The nanobody covered a mostly helical surface of the transcription and mRNA export factor ENY2 from Diploscapter pachys, where a hydrophobic patch lay among charged side chains. All structures here were modeled, and every effect on binding is a prediction drawn from them, not a measurement.

Target sequence: MSKGRLTQSVEKQFVESGEQQRIVDTLMKRLKESGWEDEVKKMVHKIIKEKGIGKDGATAEAIFEELKTPSRRLVSNETKQEVYQMIRKFVADQMNLDVDDI

Starting nanobody, numbered sequentially rather than by an antibody scheme: QVQLQESGGGSVQAGGSLRLSCVASGSVRLVLETDWYRQAPGKQRELVAGIGLIFGERYGDFVKGRFTISRDNAKNTVYLQMDSLKPEDTAVYYCAAELIVSSGRAYRYWGHGTQVTVSS

Predicted structure:
């Protein structure tokens, strides 16, 4: 609570309140339920096949970096909408903080 | 009213670098995601990079580590650092963002685009 609760960024409150982490946890749960992990495993196997099994440079870090973008594309529109709804609710609640929570 | 403005485009030789900026102005409560797209003549618009609060960074397949997206929250600015530029990177680059505005509603906004030209 601030007294001159004025200009604190909604984004700062999103992170500091723990809401960002709660949303990430929900996202990970939905990804597990949707079979996302199996699709990511297929991509890992494809990367290993293309770069060769047993290559000295095929590190976990390199595979992770190559996977970031395509694995994100696998997130369903339904899951994205759920995440955005949680964020919209948080912002709406922050907009009402000046009159105290219920 | 919210507006997005790109800057930093221009002409450069192959192998060179450019840094694009996308500045959001107006009554913005929260930036959910900011994306860079590009469109070359005769081609479809394609994702170059994006950065978001939850989903983090993403890049188009053609980027192959050459570009880096980043955000400066204090300035409401998203940057695209483009290194090792190739002639095939020549295109108009557009900033797009999904934002929550002062009313609490979420909207997607597009900038006007900035030209990047890479000569061989």
């Amino acid at each position: 609570m601030s007294k001159g609760r004025l200009t604190q960024s909604v984004e700062k409150q999103f992170v500091e309140s723990g809401e960002q982490q709660r949303i990430v946890d929900t996202l990970m749960k939905r990804l597990k339920e949707s079979g996302w992990e199996d699709e990511v495993k297929k991509m890992v196997h494809k990367i290993i096949k293309e770069k060769g099994i047993g290559k000295d440079g095929a590190t976990a870090e390199a595979i992770f970096e190559e996977l970031k973008t395509p694995s994100r594309r696998l997130v369903s529109n339904e899951t994205k909408q759920e995440v955005y709804q949680m964020i919209r609710k948080f912002v709406a609640d922050q907009m009402n903080l000046d009159v105290d929570d219920i | 009213q919210v507006q997005l403005q790109e800057s930093g485009g221009g002409s450069v030789q192959a192998g060179g670098s450019l840094r694009l900026s996308c500045v959001a102005s107006g009554s913005v409560r929260l930036v959910l995601e900011t994306d860079w797209y590009r469109q070359a003549p005769g081609k479809q618009r394609e994702l170059v990079a994006g950065i978001g609060l939850i989903f983090g960074e993403r890049y188009g397949d053609f980027v192959k580590g050459r570009f880096t997206i980043s955000r400066d929250n204090a300035k409401n600015t998203v940057y695209l650092q483009m290194d090792s530029l190739k002639p095939e990177d020549t295109a108009v680059y557009y900033c797009a963002a999904e934002l929550i505005v002062s009313s609490g509603r979420a909207y997607r906004y597009w900038g006007h685009g900035t030209q990047v030209t890479v000569s061989s």

The binder's CDR2 stretched from target E11 and F14, across L27 and V83, to T69 and R72. CDR1 and CDR3 met the helix bearing target Y84, I87 and V91.

The first mutant combined R29A and L30V in CDR1, where R29 rested on target M95 and L30 on target E11 and V91. With both in place, the binder was predicted to underperform the baseline, here the starting design. No reliable pose emerged, though shortening both side chains plausibly cost packing.

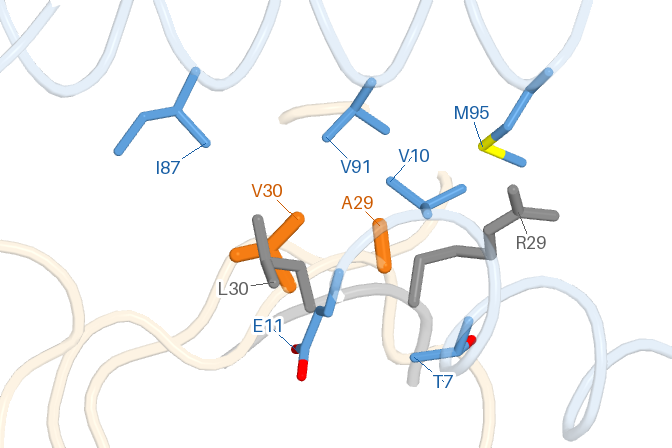
L30V and R29A near target E11, V91 and M95, with old side chains gray, new ones orange and target residues blue. Each close-up shows one of several predicted models, with close polar atoms joined by dashes; the description keeps to bonds found in a majority of the models.

I54H and R58Q changed CDR2. I54 sat among target F14, I23, V24, V83 and I87, while R58 touched target T69 and R72, close to the like charges of R72 and K80. Computed against the baseline, the outcome was strongly negative for binding. The complex was uncertain, but polar histidine probably suited the hydrophobic patch poorly.

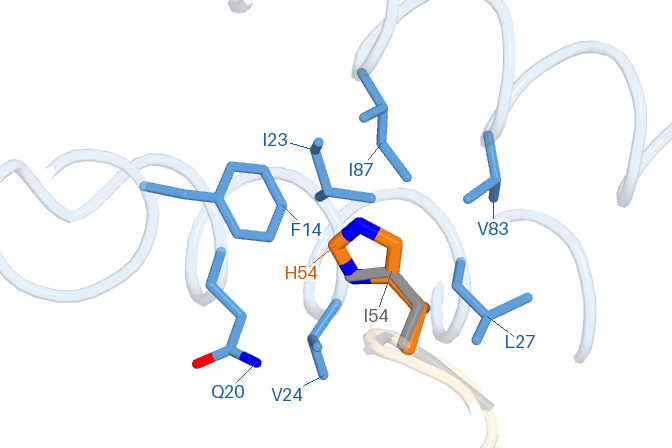
I54H laid onto the baseline pose, among target F14, I23, V24 and V83.

L30G removed the side chain touching target E11 and V91, and R58Y replaced the arginine against target T69 and R72. Binding was predicted to go down. The binder could not be placed with confidence; glycine may have sacrificed packing and loosened CDR1.

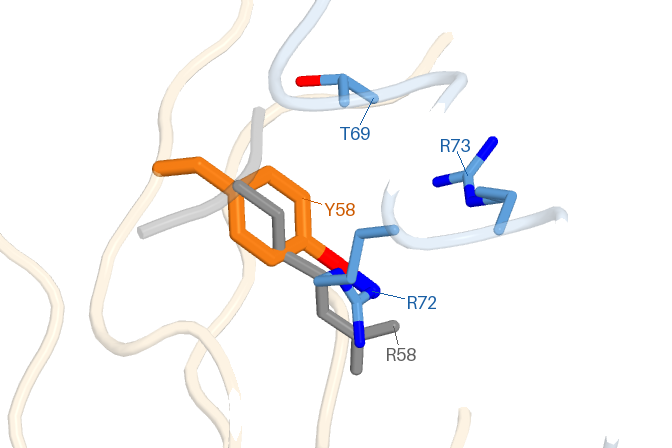
R58Y beside target T69, R72 and R73.

R29L and I54L put leucines at the contact with target M95 and in the patch around target F14 and V83. The modeled binder appeared weaker than the baseline and had no dependable pose. Side-chain shape might have mattered in the patch, but losing R29 could equally have been responsible.

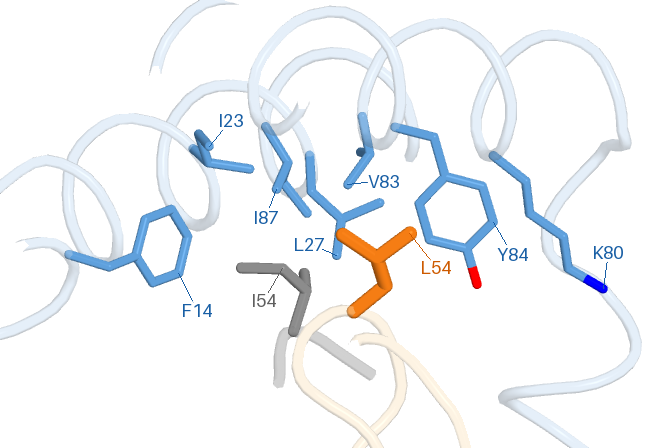
I54L overlaid on the baseline pose, near target F14, L27, V83 and I87.

Y59K altered a CDR2 residue whose backbone hydrogen-bonded to target T69, and I100V shortened a CDR3 residue lying on target I87, R88 and V91. The computed effect on binding was negative, and the new contacts were unclear. Valine may have covered less of the helix, or lysine may have been repelled by the basic surface nearby.

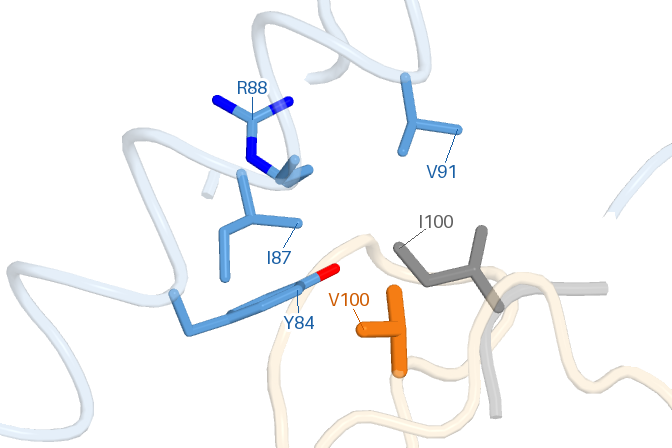
I100V beside target Y84, I87, R88 and V91.

Y59F took the hydroxyl off that same partner of target T69, while A106I enlarged a CDR3 residue that only grazed target R88. Predicted binding rose sharply, and both mutations entered the baseline. F59 kept the backbone bond, and I106 lay against target Y84 and R88. Binder E57 gained a salt bridge to target K68, and binder E98 gained one to target K80, plus a hydrogen bond to Y84. The added CDR3 packing was a likely contributor, although neither mutation was tested alone.

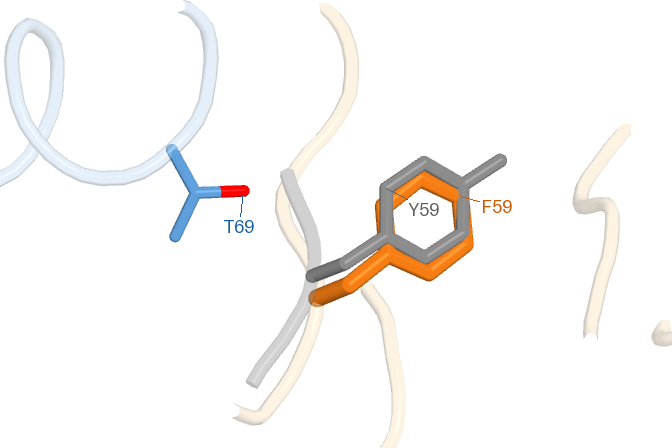
Y59F next to target T69.

R29L came next with L30S, replacing the arginine on target M95 and the leucine now touching target V10, E11 and V91. With these in place, predicted binding fell far short of the baseline. No trustworthy pose was found, but small, polar serine seemed unlikely to replace leucine's packing.

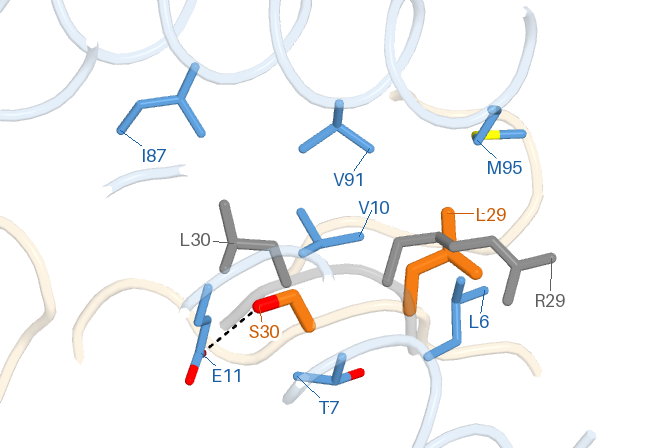
R29L and L30S near target V10, E11, V91 and M95.

Another mutant paired R29L, at target M95, with E33D. Binder E33 formed a salt bridge with target R72 and a hydrogen bond with target Y84. The computed outcome was strongly unfavorable for binding. The geometry was unresolved; aspartate kept the charge but perhaps lacked the reach.

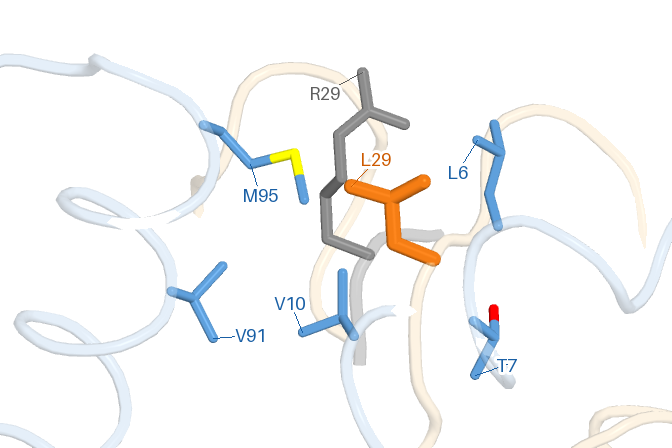
R29L laid onto the baseline pose, near target L6, V91 and M95.

E33Q neutralized the partner of target R72 and Y84, and I54H replaced the isoleucine among target F14, I23, V24 and V83. Binding was predicted to drop steeply. Without a credible pose, a lost salt bridge and a buried polar ring were only likely explanations.

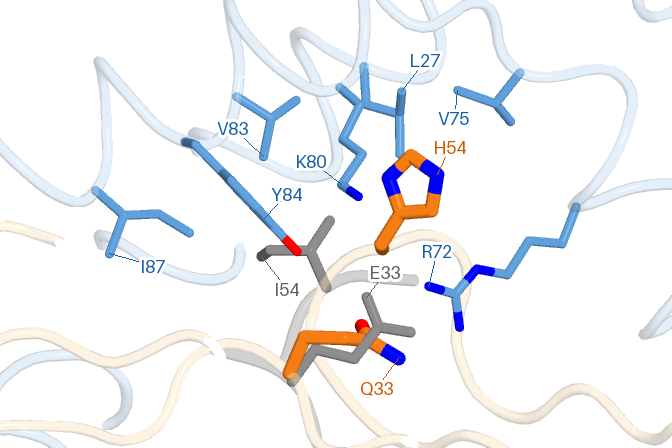
I54H and E33Q overlaid on the baseline pose, with target L27, R72, V83 and Y84.

R29L, again at target M95, was then combined with G104W in CDR3, where the glycine backbone hydrogen-bonded to target R88. The modeled binder appeared much weaker than the baseline, and its placement was uncertain. Tryptophan may have crowded the helix or disturbed a turn that needed glycine, though R29L could also have contributed.

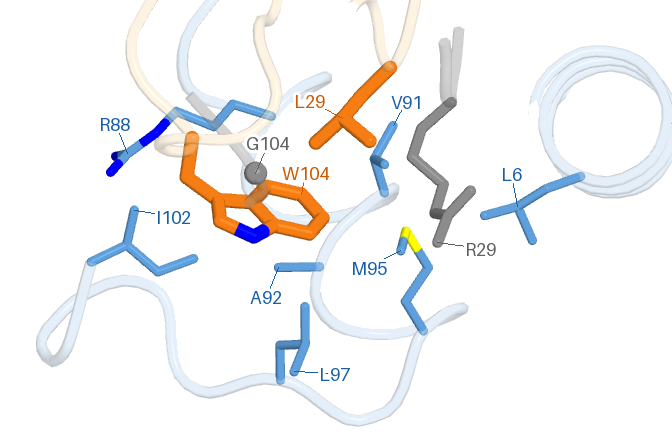
G104W and R29L near target L6, R88, V91 and M95.

L53R and R58Q moved a positive charge along CDR2. L53 touched target E11 and F14, with a backbone bond to Q20, while R58 lay against target T69 and the like-charged R72. The computed outcome was positive for binding, and both mutations were kept. R53 still packed against E11 and F14, and now formed a salt bridge with E11 while touching and hydrogen-bonding to Q20. Q58 stayed on R72. Binder L30 reached target F14, although binder E33 lost its bond to target Y84 and binder I54 left target I23. Better charge matching probably explained the gain, which also suggested that I54H had driven the earlier loss alongside R58Q.

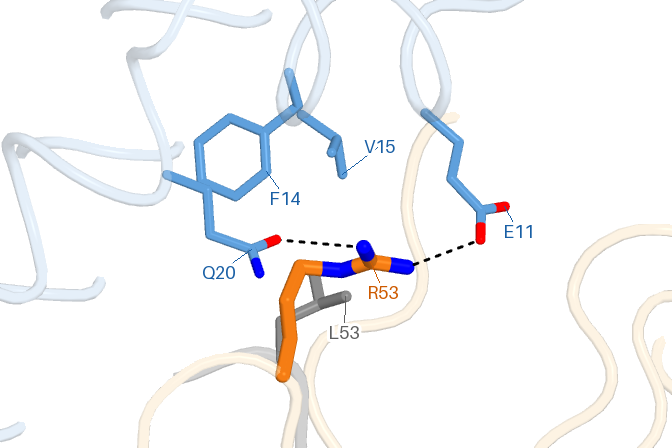
L53R among target E11, F14, V15 and Q20.

L30F enlarged the residue on target E11, F14 and V91, while F55L shrank one contacting target L27, R72, V75, K80, V83 and Y84. Binding was predicted to go up, and the pair joined the baseline. F30 kept the leucine's partners and added target I87. L55 retained only target L27, R72 and K80, while binder I54 regained target I23. The new ring may have filled its space better, but the mutations' separate effects were unknown.

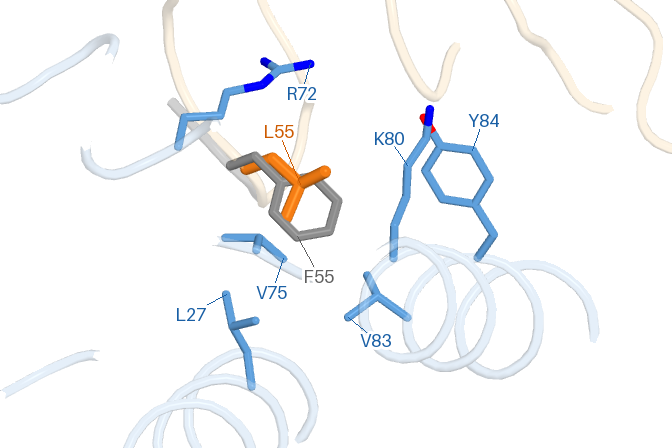
F55L among target L27, R72, V75, K80, V83 and Y84.

F30I replaced that ring on target E11, F14, I87 and V91, and G56Y changed a CDR2 glycine whose backbone bonded to target R72. With both in place, the binder was expected to trail the baseline by a wide margin. No firm pose resulted. Isoleucine might have fitted less well, and tyrosine might have distorted the loop.

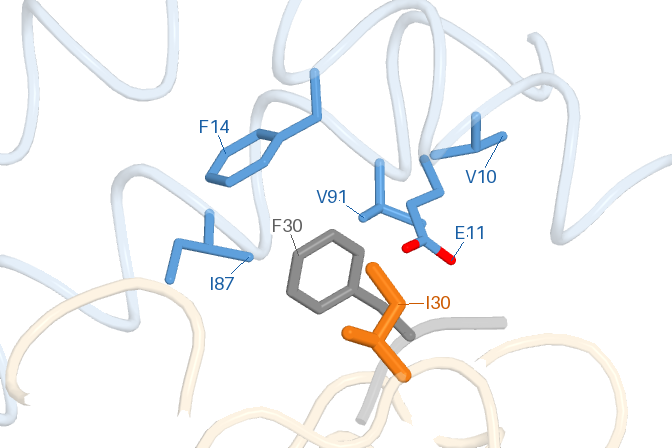
F30I near target E11, F14, I87 and V91.

V31H in CDR1 and S102M in CDR3 changed residues that just brushed target E11 and M95, respectively. Computed against the baseline, the result was negative for binding. H31 made a backbone hydrogen bond to target E11, M102 skimmed target L97, and binder R53 gained packing against E11. These contacts did not explain the decline.

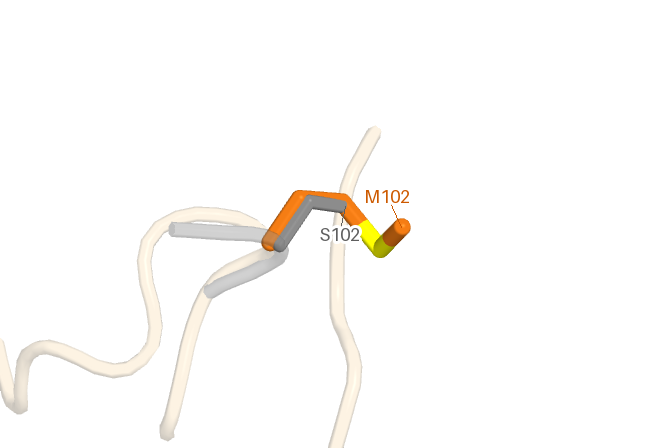
S102M, with no target residue close enough to be drawn.

E33M removed the charge paired with target R72, and E98R reversed that of the glutamate bonded to target K80 and Y84. Predicted binding went down sharply. The model gave no reliable arrangement, but giving up both salt bridges and bringing arginine toward a lysine was probably costly.

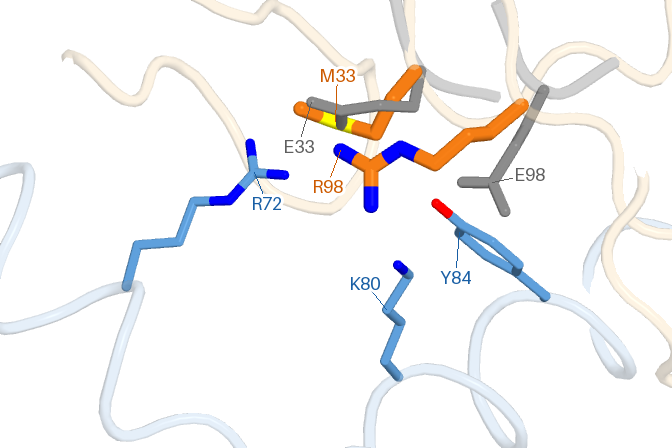
E98R and E33M laid onto the baseline pose, beside target R72, K80 and Y84.

I54W enlarged the residue among target F14, I23, V24 and V83, while E57Y replaced the salt-bridge partner of target K68. The modeled binder appeared far weaker than the baseline, with no settled pose. Tryptophan was plausibly too bulky, and tyrosine could not supply the charge.

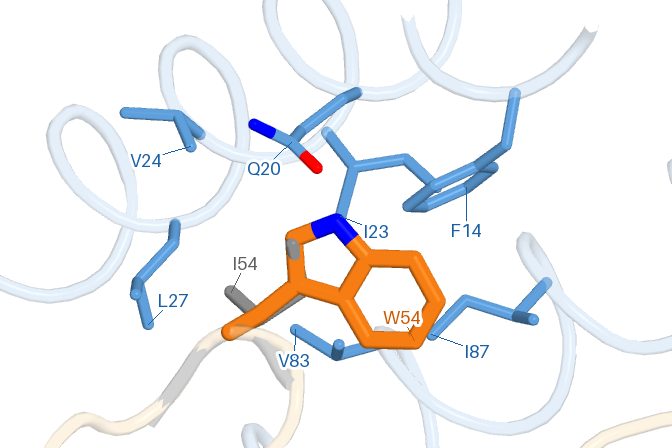
I54W overlaid on the baseline pose, among target F14, I23, V24 and V83.

The best design carried L30F, L53R, F55L, R58Q, Y59F and A106I. Its interface was modeled with confidence, and it was predicted to bind far better than the start.

Final sequence: QVQLQESGGGSVQAGGSLRLSCVASGSVRFVLETDWYRQAPGKQRELVAGIGRILGEQFGDFVKGRFTISRDNAKNTVYLQMDSLKPEDTAVYYCAAELIVSSGRIYRYWGHGTQVTVSS

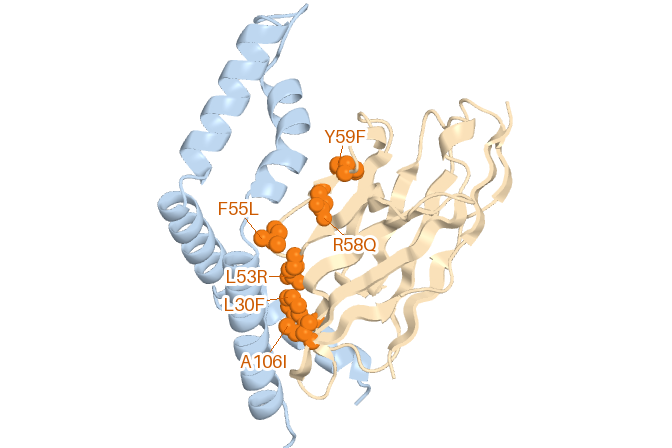
The final complex, with the target pale blue, the binder pale orange and side chains that differ from the start as orange spheres.

Because mutations came in pairs, each positional preference remained an inference. The predictions favored a fitted hydrophobic center: on the binder, phenylalanine at 30 against target F14, I87 and V91, isoleucine at 54 against target I23, V24 and V83, and leucine at 55 against target L27. Binder L32, I100 and I106 covered the helix around target Y84 and I87, and phenylalanine sufficed at 59.

Around that center, they favored complementary charge. Binder R53 faced target E11, neutral binder Q58 sat beside target R72, and binder E33, E57, D61 and E98 paired with target R72, K68, R73 and K80, respectively. They disfavored mutants that replaced binder R29 or I54, put a small or beta-branched residue at 30, altered the glutamates at 33, 57 or 98, or put bulky rings in place of G56 or G104.